The target is a nucleotidyltransferase family protein from Desulfonatronum.

Target sequence: MIEATTIDPATMQRYRETAKRRFDALARQRDERRTKAWEVAHAAGELLRRRFHARMVWVFGSLLQDGLFHDHSDVDVAALGLRQEDILKAVAAVTSLDSDISVDLVIFEDAPKSLRQIIQAEGRPV

Starting minibinder: SEEEEEEMMELLERIGRLIRRVPGRSDLTPRELRQVLRSLKRRMERYKDTPRLSEAVKRLMKRIIRILREILQ

Computed backbone of the complex, before any changes:
């Protein structure tokens, strides 16, 4: 209580203004990273379909959900129809798409049934 | 929760299967090998900070991280 009763209104307003600027800056940074993450996701989908002949590619996980994609979140991508001999080359290729945004590639046929159901129900084709 | 731990174990098993495919792959270039190993190492490092992991999960993670460090040296 002492600090609340001894802080003048001008000082409190400066605190509020500083907090707002930091919040706004963090929000802009997250928006920019989310935009880049979608660019990387689309690049991953294109790469997997054209070079590795995936029949379906989905984005799933935190990128689809507002507020869940954070500074170090991976882009979750699932691919159906990759040949077994191509899997490691596909991982290498998608990992090389961006130095900051990482792609976590899930092989749809190898995924547990529960994860396959989530991908089909909630995933976004790319 | 129990659901979260199950999801984590499934993810770690997928990573383990990828790691077991890496040795002996002569068709990967050195650059491709490094990218695969970096991806696996980064995934494992993320999961080491997941709270409330079982001891079985922790032992698996430590073994996998050690293997990756030896390969990447």
């Amino acid at each position: 209580m002492i600090e609340a009763t001894t802080i003048d209104p001008a000082t409190m307003q400066r605190y509020r203004e500083t907090a707002k600027r930091r919040f706004d800056a963090l929000a802009r940074q997250r928006d920019e990273r989310r935009t880049k993450a979608w660019e990387v996701a689309h690049a991953a989908g294109e790469l997997l379909r054209r070079r590795f002949h995936a029949r379906m590619v989905w984005v799933f996980g935190s990128l689809l959900q507002d507020g869940l994609f954070h500074d170090h979140s991976d882009v979750d991508v699932a691919a159906l129809g990759l040949r077994q001999e191509d899997i490691l080359k596909a991982v290498a290729a998608v990992t090389s798409l961006d130095s900051d945004i990482s792609v976590d590639l899930v092989i749809f046929e190898d995924a547990p049934k529960s994860l396959r159901q989530i991908i089909q129900a909630e995933g976004r084709p790319v | 929760s129990e659901e979260e731990e199950e999801e984590m174990m499934e993810l770690l098993e997928r990573i383990g299967r990828l790691i077991r495919r890496v040795p002996g792959r002569s068709d990967l270039t050195p650059r491709e090998l490094r990218q695969v190993l970096r991806s696996l190492k980064r995934r494992m490092e993320r999961y080491k900070d997941t709270p409330r992991l079982s001891e079985a999960v922790k032992r698996l993670m430590k073994r996998i991280i050690r293997i990756l460090r030896e390969i990447l040296q």

All structures and binding outcomes here are computed predictions, and none has been measured.

## Step 1

With E10Q swapped in, does the binder hold the target any differently? Yes, it is predicted to hold on better, so the mutation stays. In the binder's first helix, E10 lies against the target's P112, whereas Q10 touches D110 and hydrogen bonds to its backbone. A neutral amide plausibly suits this acidic neighbor better. The pose also shifts: the binder's E3 and R14 gain hydrogen bonds to the target's S114 and Q84, while its R17 and R21 lose contacts.

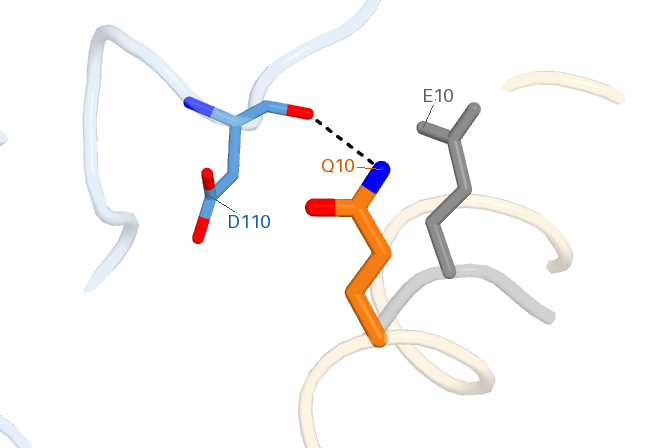
E10Q beside the target's D110, with the old binder laid onto the new pose, the old side chain gray, the new one orange and target residues blue. These views use one predicted model apiece and draw its polar contacts as dashes; only those that persist from model to model count as bonds in the text.

## Step 2

What is the net effect of V36I on the best design so far? A predicted loss in binding. V36, in the second helix, only grazes the target's L88, V91 and A92, while isoleucine presses against all three. The added contact does not help, perhaps because the larger side chain crowds the fit.

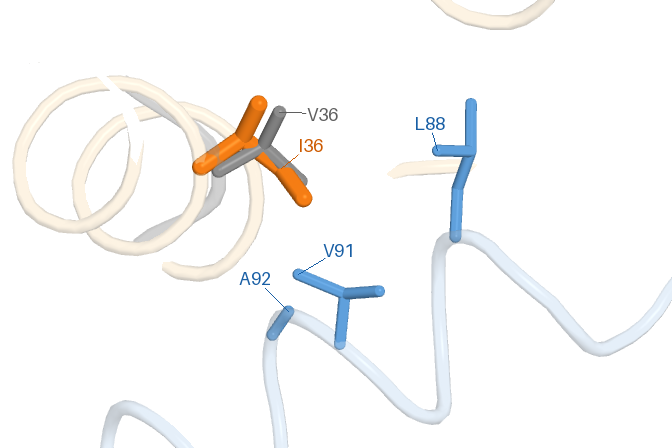
V36I with the target's L88, V91 and A92.

## Step 3

Is E3Q+R14V an improvement on the best design so far? No, it is a large predicted setback, with no reliable pose. Both positions are in the first helix, where E3 hydrogen bonds to the target's S114 and R14 engages Q84, I87, L88 and D110. Valine cannot reproduce arginine's polar contacts, though either mutation could be responsible.

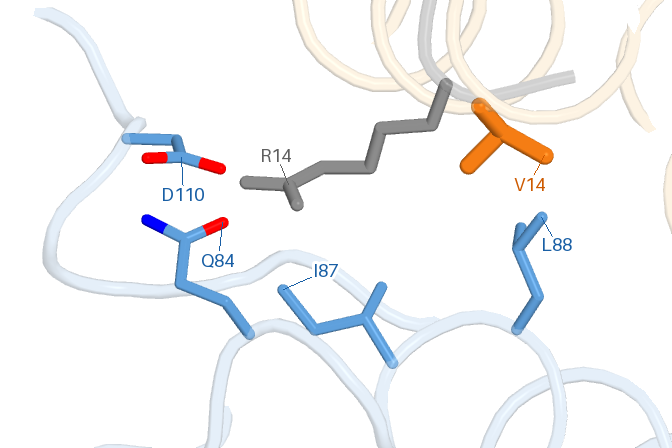
R14V laid onto the earlier pose, near the target's Q84, I87, L88 and D110.

## Step 4

Could L11M+L18F boost affinity? No, predicted binding falls sharply, and the binder's placement becomes uncertain. Both first-helix leucines face the target's L88, with L11 brushing it and L18 resting on it. The replacements are still hydrophobic, so shape may be the problem.

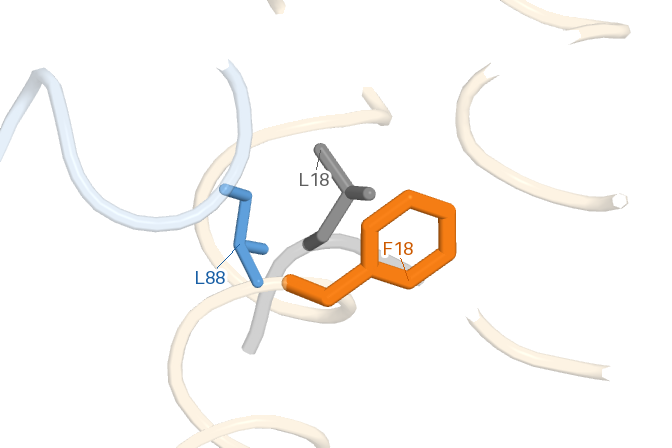
L18F laid onto the earlier pose, beside the target's L88.

## Step 5

Does E7N+R14T change the binder's grip? Yes, it is predicted to lose much of its hold, and no dependable pose emerges. In the first helix, E7 touches the target's V106 and R14 forms a salt bridge with D110. Threonine is short and uncharged, so losing that bridge may contribute.

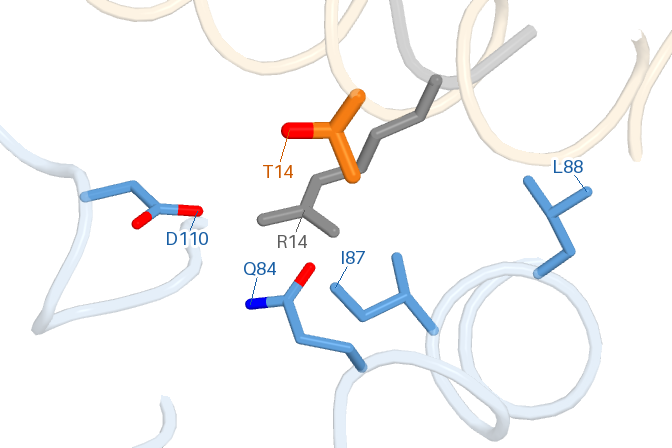
R14T with the target's Q84, I87, L88 and D110.

## Step 6

What does E3W+E32R do to binding overall? It brings a large predicted loss and leaves the pose unresolved. Tryptophan replaces the glutamate that bonds to the target's S114. In the second helix, E32 pairs with the target's K89, so arginine there would probably turn attraction into repulsion.

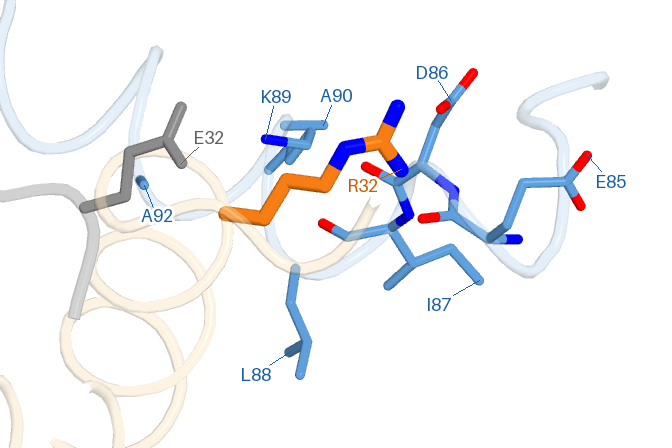
E32R laid onto the earlier pose, near the target's E85 through A90 and A92.

## Step 7

Does E6W+R46Y improve on the best design so far? No, it is predicted to be far worse, without a trustworthy pose. E6, in the first helix, rests on the target's P112, and R46, in the second, forms salt bridges with D76 and D104. Tyrosine offers those aspartates no positive charge, though the bulky tryptophan could also interfere.

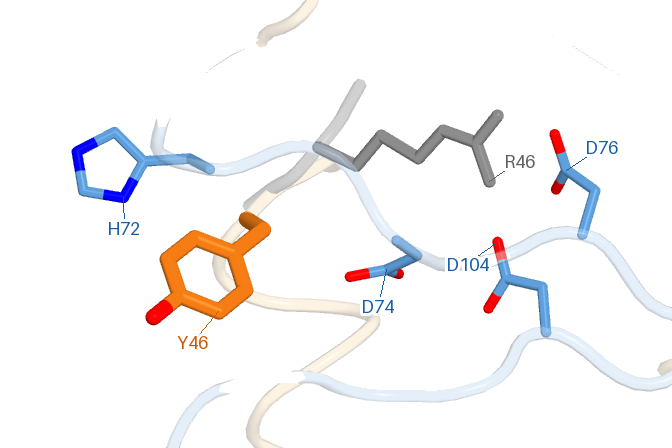
R46Y laid onto the earlier pose, near the target's H72, D74, D76 and D104.

## Step 8

Could L11E+R21E+V36I strengthen binding? No, the prediction is weaker binding and an uncertain pose. In the first helix, L11 only skims the target's L88 and R21 has no lasting contact. V36I is already unfavorable alone, making it a reasonable suspect.

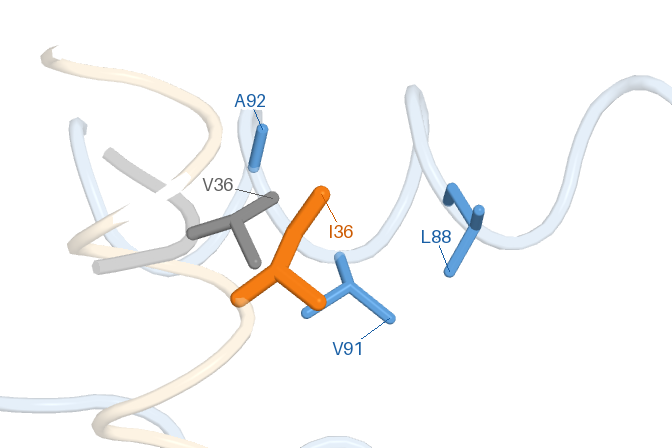
V36I with the target's L88, V91 and A92.

## Step 9

With E3F+Q10F+L11F, does the binder hold on any differently? Not really; predicted binding is about the same, and the mutations are not kept. Along the first helix, F3 meets the target's L115, F10 meets D110, and F11 meets L88 and V91. This aromatic packing may simply offset the lost hydrogen bonds to S114 and the D110 backbone.

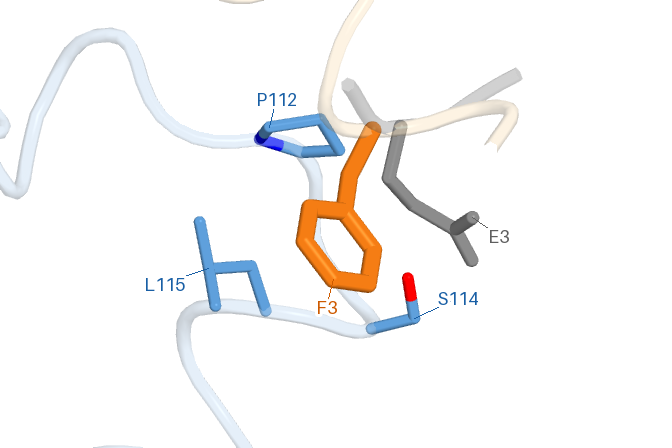
E3F with the target's P112, S114 and L115.

## Step 10

What is the net effect of L11E+R21E+Q35L? A predicted gain, and all three mutations carry forward. Neither new glutamate makes steady contact. In the second helix, L35 covers the same target residues as Q35 (A92, T95 and S96), and leucine may better suit their small side chains. Step 8 shares both glutamates, suggesting that the difference lies in gaining L35, keeping V36, or both.

The pose shifts too. The binder's V36 settles onto the target's L88 and V91, and its R42 bonds to the H72 backbone, while its E3 and R14 lose their hydrogen bonds to S114 and Q84.

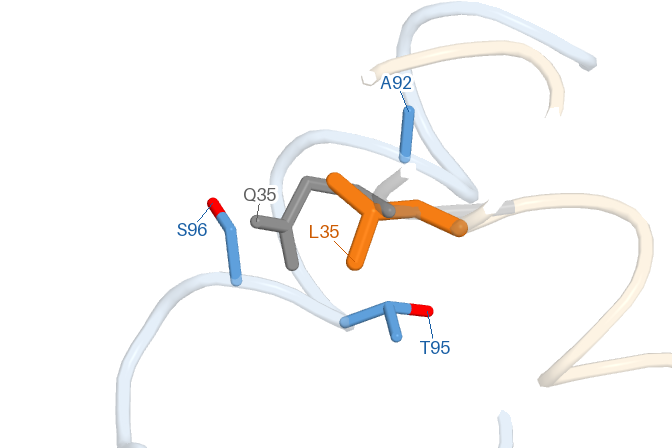
Q35L with the target's A92, T95 and S96.

## Step 11

Is R14V+L40F an improvement? Yes, it is predicted to be, and both mutations stay. Neither R14 nor the second helix's L40 steadily touches the target in the current pose. Now V14 rests against the target's D110, F40 reaches the hydrophobic L88, and the binder's R17 gains a salt bridge with D110. Unlike in step 3, R14 has no lasting contacts to lose, which may explain why valine is now acceptable.

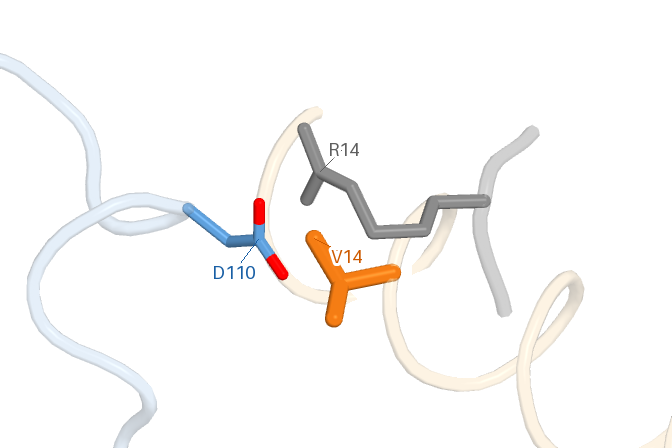
R14V beside the target's D110.

## Step 12

Could L28S raise affinity? No, predicted binding drops steeply, with no convincing pose. L28 sits in the loop between the binder's helices and lies against the target's L88. Small, polar serine probably cannot replace that hydrophobic contact.

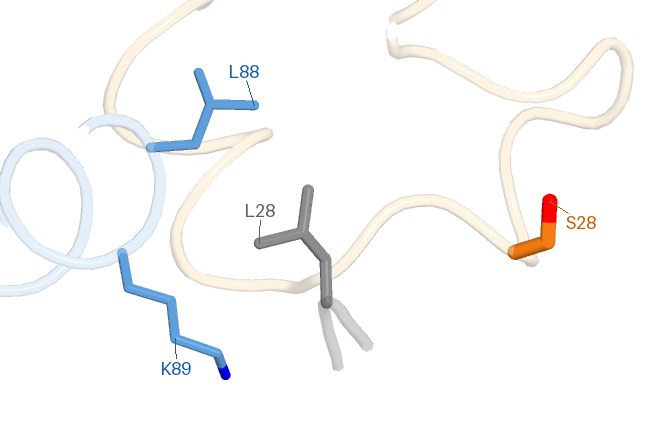
L28S laid onto the earlier pose, near the target's L88 and K89.

## Step 13

Does L28P+L35F+R46K alter the binder's hold? Yes, it is predicted to be far weaker, and the pose is in doubt. Proline replaces the loop leucine on the target's L88, a rigid ring replaces the leucine over A92, T95 and S96, and lysine replaces the arginine bridging D74, D76 and D104. Any of these could disturb the fit.

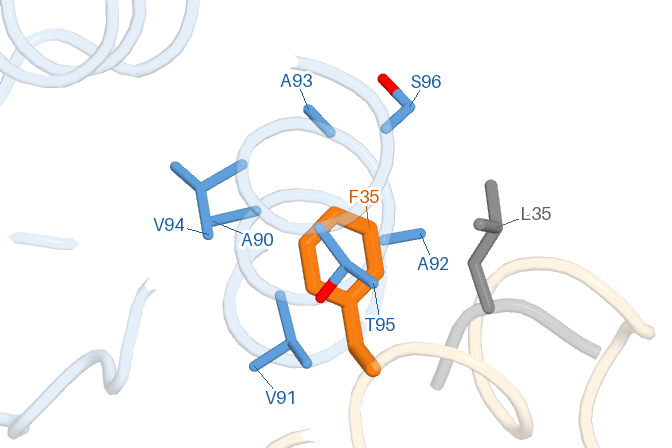
L35F laid onto the earlier pose, along the target's A90 through S96.

## Step 14

What is the net result of E7D+R43Q? A predicted gain in binding, so both mutations are kept. Like the longer E7, D7 touches the target's P112 and hydrogen bonds to S114. In the second helix, Q43 still lies against the target's D104 but gives up arginine's salt bridge and its bond to the L105 backbone. The binder's Q10 regains its bond to the D110 backbone, but the contacts do not fully explain the gain.

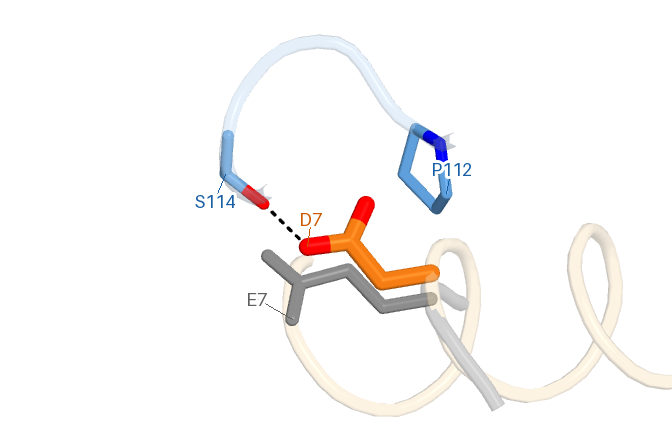
E7D with the target's P112 and S114.

## Step 15

Is V22A+R46K better than the best design so far? No, it is predicted to be much worse. A22, in the first helix, still touches the target's L88, though with a smaller side chain. K46 keeps all three salt bridges but stops packing against the target's D74, and the binder's R17 loses Q84 and D110. Preserving charge and hydrophobic character is apparently not enough.

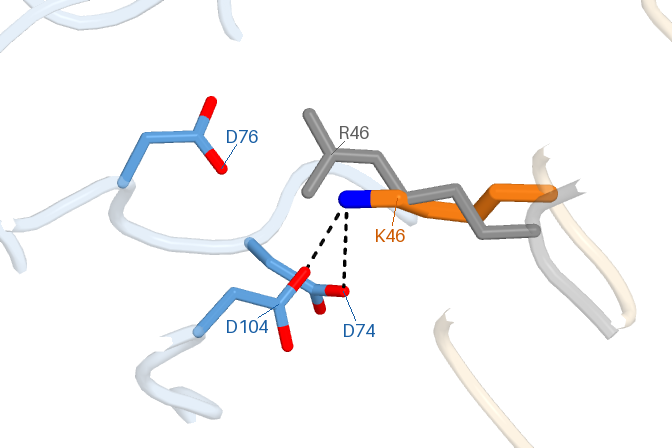
R46K with the target's D74, D76 and D104.

## Step 16

Could R31K+E32D boost binding? No, it likely stays level by prediction, and the pair is not kept. In the second helix, K31 loses a faint contact with the target's S96, and the shorter D32 touches A92 but no longer K89. The binder's D27 trades its backbone hydrogen bond with K89 for a salt bridge, which may compensate.

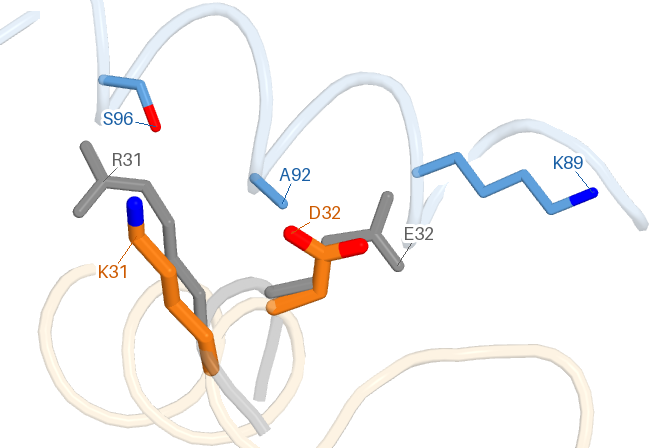
R31K+E32D with the target's K89, A92 and S96.

## Step 17

With D7E+V22A+R46K, does the grip change? Yes, it is predicted to weaken greatly. E7 keeps the contacts with the target's P112 and S114, and A22 stays on L88, but K46 bridges only D104. Restoring glutamate does not rescue the pair from step 15, so V22A, R46K or both probably drive the loss.

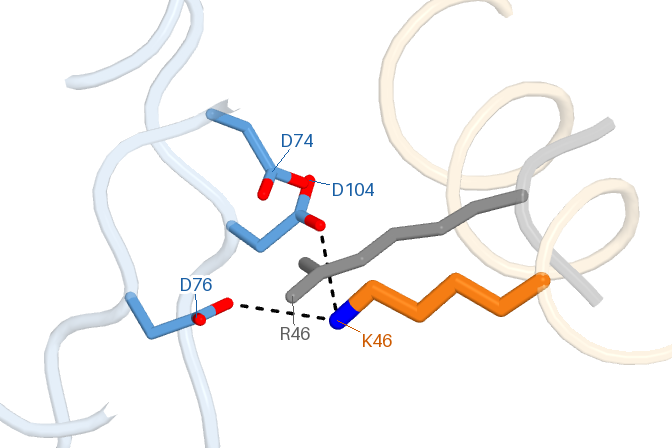
R46K with the target's D74, D76 and D104.

## Step 18

What is the net effect of Q10K+E11Y+E32N? A large predicted loss. K10 leaves the target's D110 backbone and P112, while Y11 spreads across D110, A111 and P112. Neutral N32 loses the salt bridge to K89, which the binder's D27 picks up as in step 16. The larger cost here may therefore arise in the first helix, where D7 also loses its bond to the target's S114 and R17 its bridge to D110.

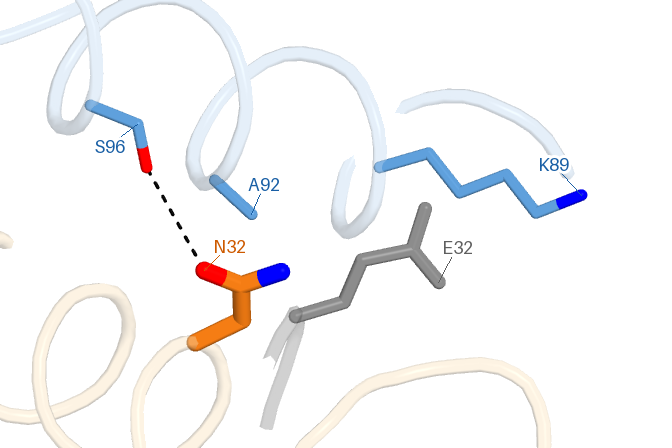
E32N with the target's K89, A92 and S96.

## Step 19

Does V14I+E32V improve on the best design so far? No, it is a large predicted step backward, with no reliable pose. Isoleucine adds bulk beside the target's D110, and valine cannot form a salt bridge with K89. Their effects cannot be separated.

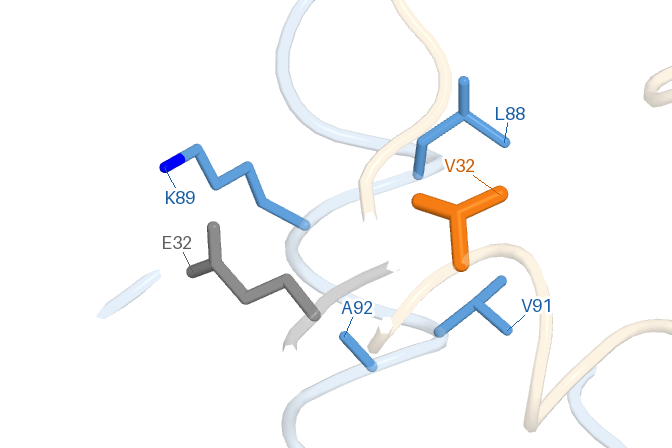
E32V laid onto the earlier pose, near the target's L88, K89, V91 and A92.

## What the predictions favor

The best design overall comes from step 14 and carries E7D+E10Q+L11E+R14V+R21E+Q35L+L40F+R43Q. It has a confidently modelled interface and is predicted to bind far better than the start.

Its sequence: SEEEEEDMMQELEVIGRLIREVPGRSDLTPRELRLVLRSFKRQMERYKDTPRLSEAVKRLMKRIIRILREILQ

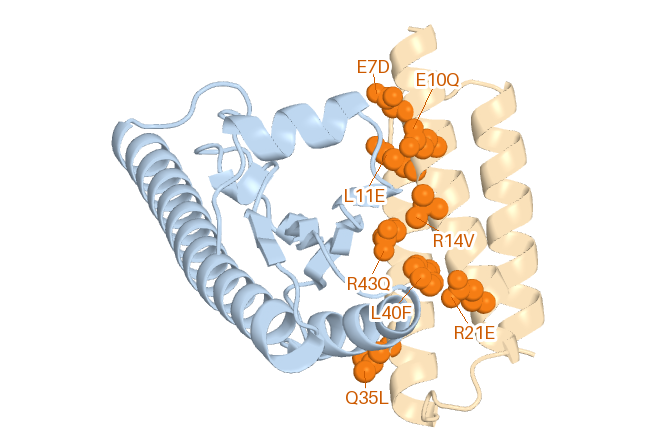
The final complex, with the target pale blue, the binder pale orange and side chains that differ from the start as orange spheres.

The predictions favor a hydrophobic center, with the binder's L18, V22, L28, V36 and F40 around the target's L88, and its L35 over A92, T95 and S96. Fit matters there: serine at 28 and isoleucine at 36 are each unfavorable alone.

Around that center, they favor matched polar partners. The binder's D7 bonds to the target's S114, its neutral Q10 to the D110 backbone, and its R17 to Q84 and D110. An acidic side chain at binder position 32 suits the region around the target's K89. The binder's R42 engages the target's D74 and its R46 spans D74, D76 and D104, while position 43 can be neutral.

The predictions argue against replacing R46, even with lysine, or removing the negative charge at 32, although both appear only alongside other mutations. They also caution against adding bulk merely for more contact, and against judging a substitution apart from its pose.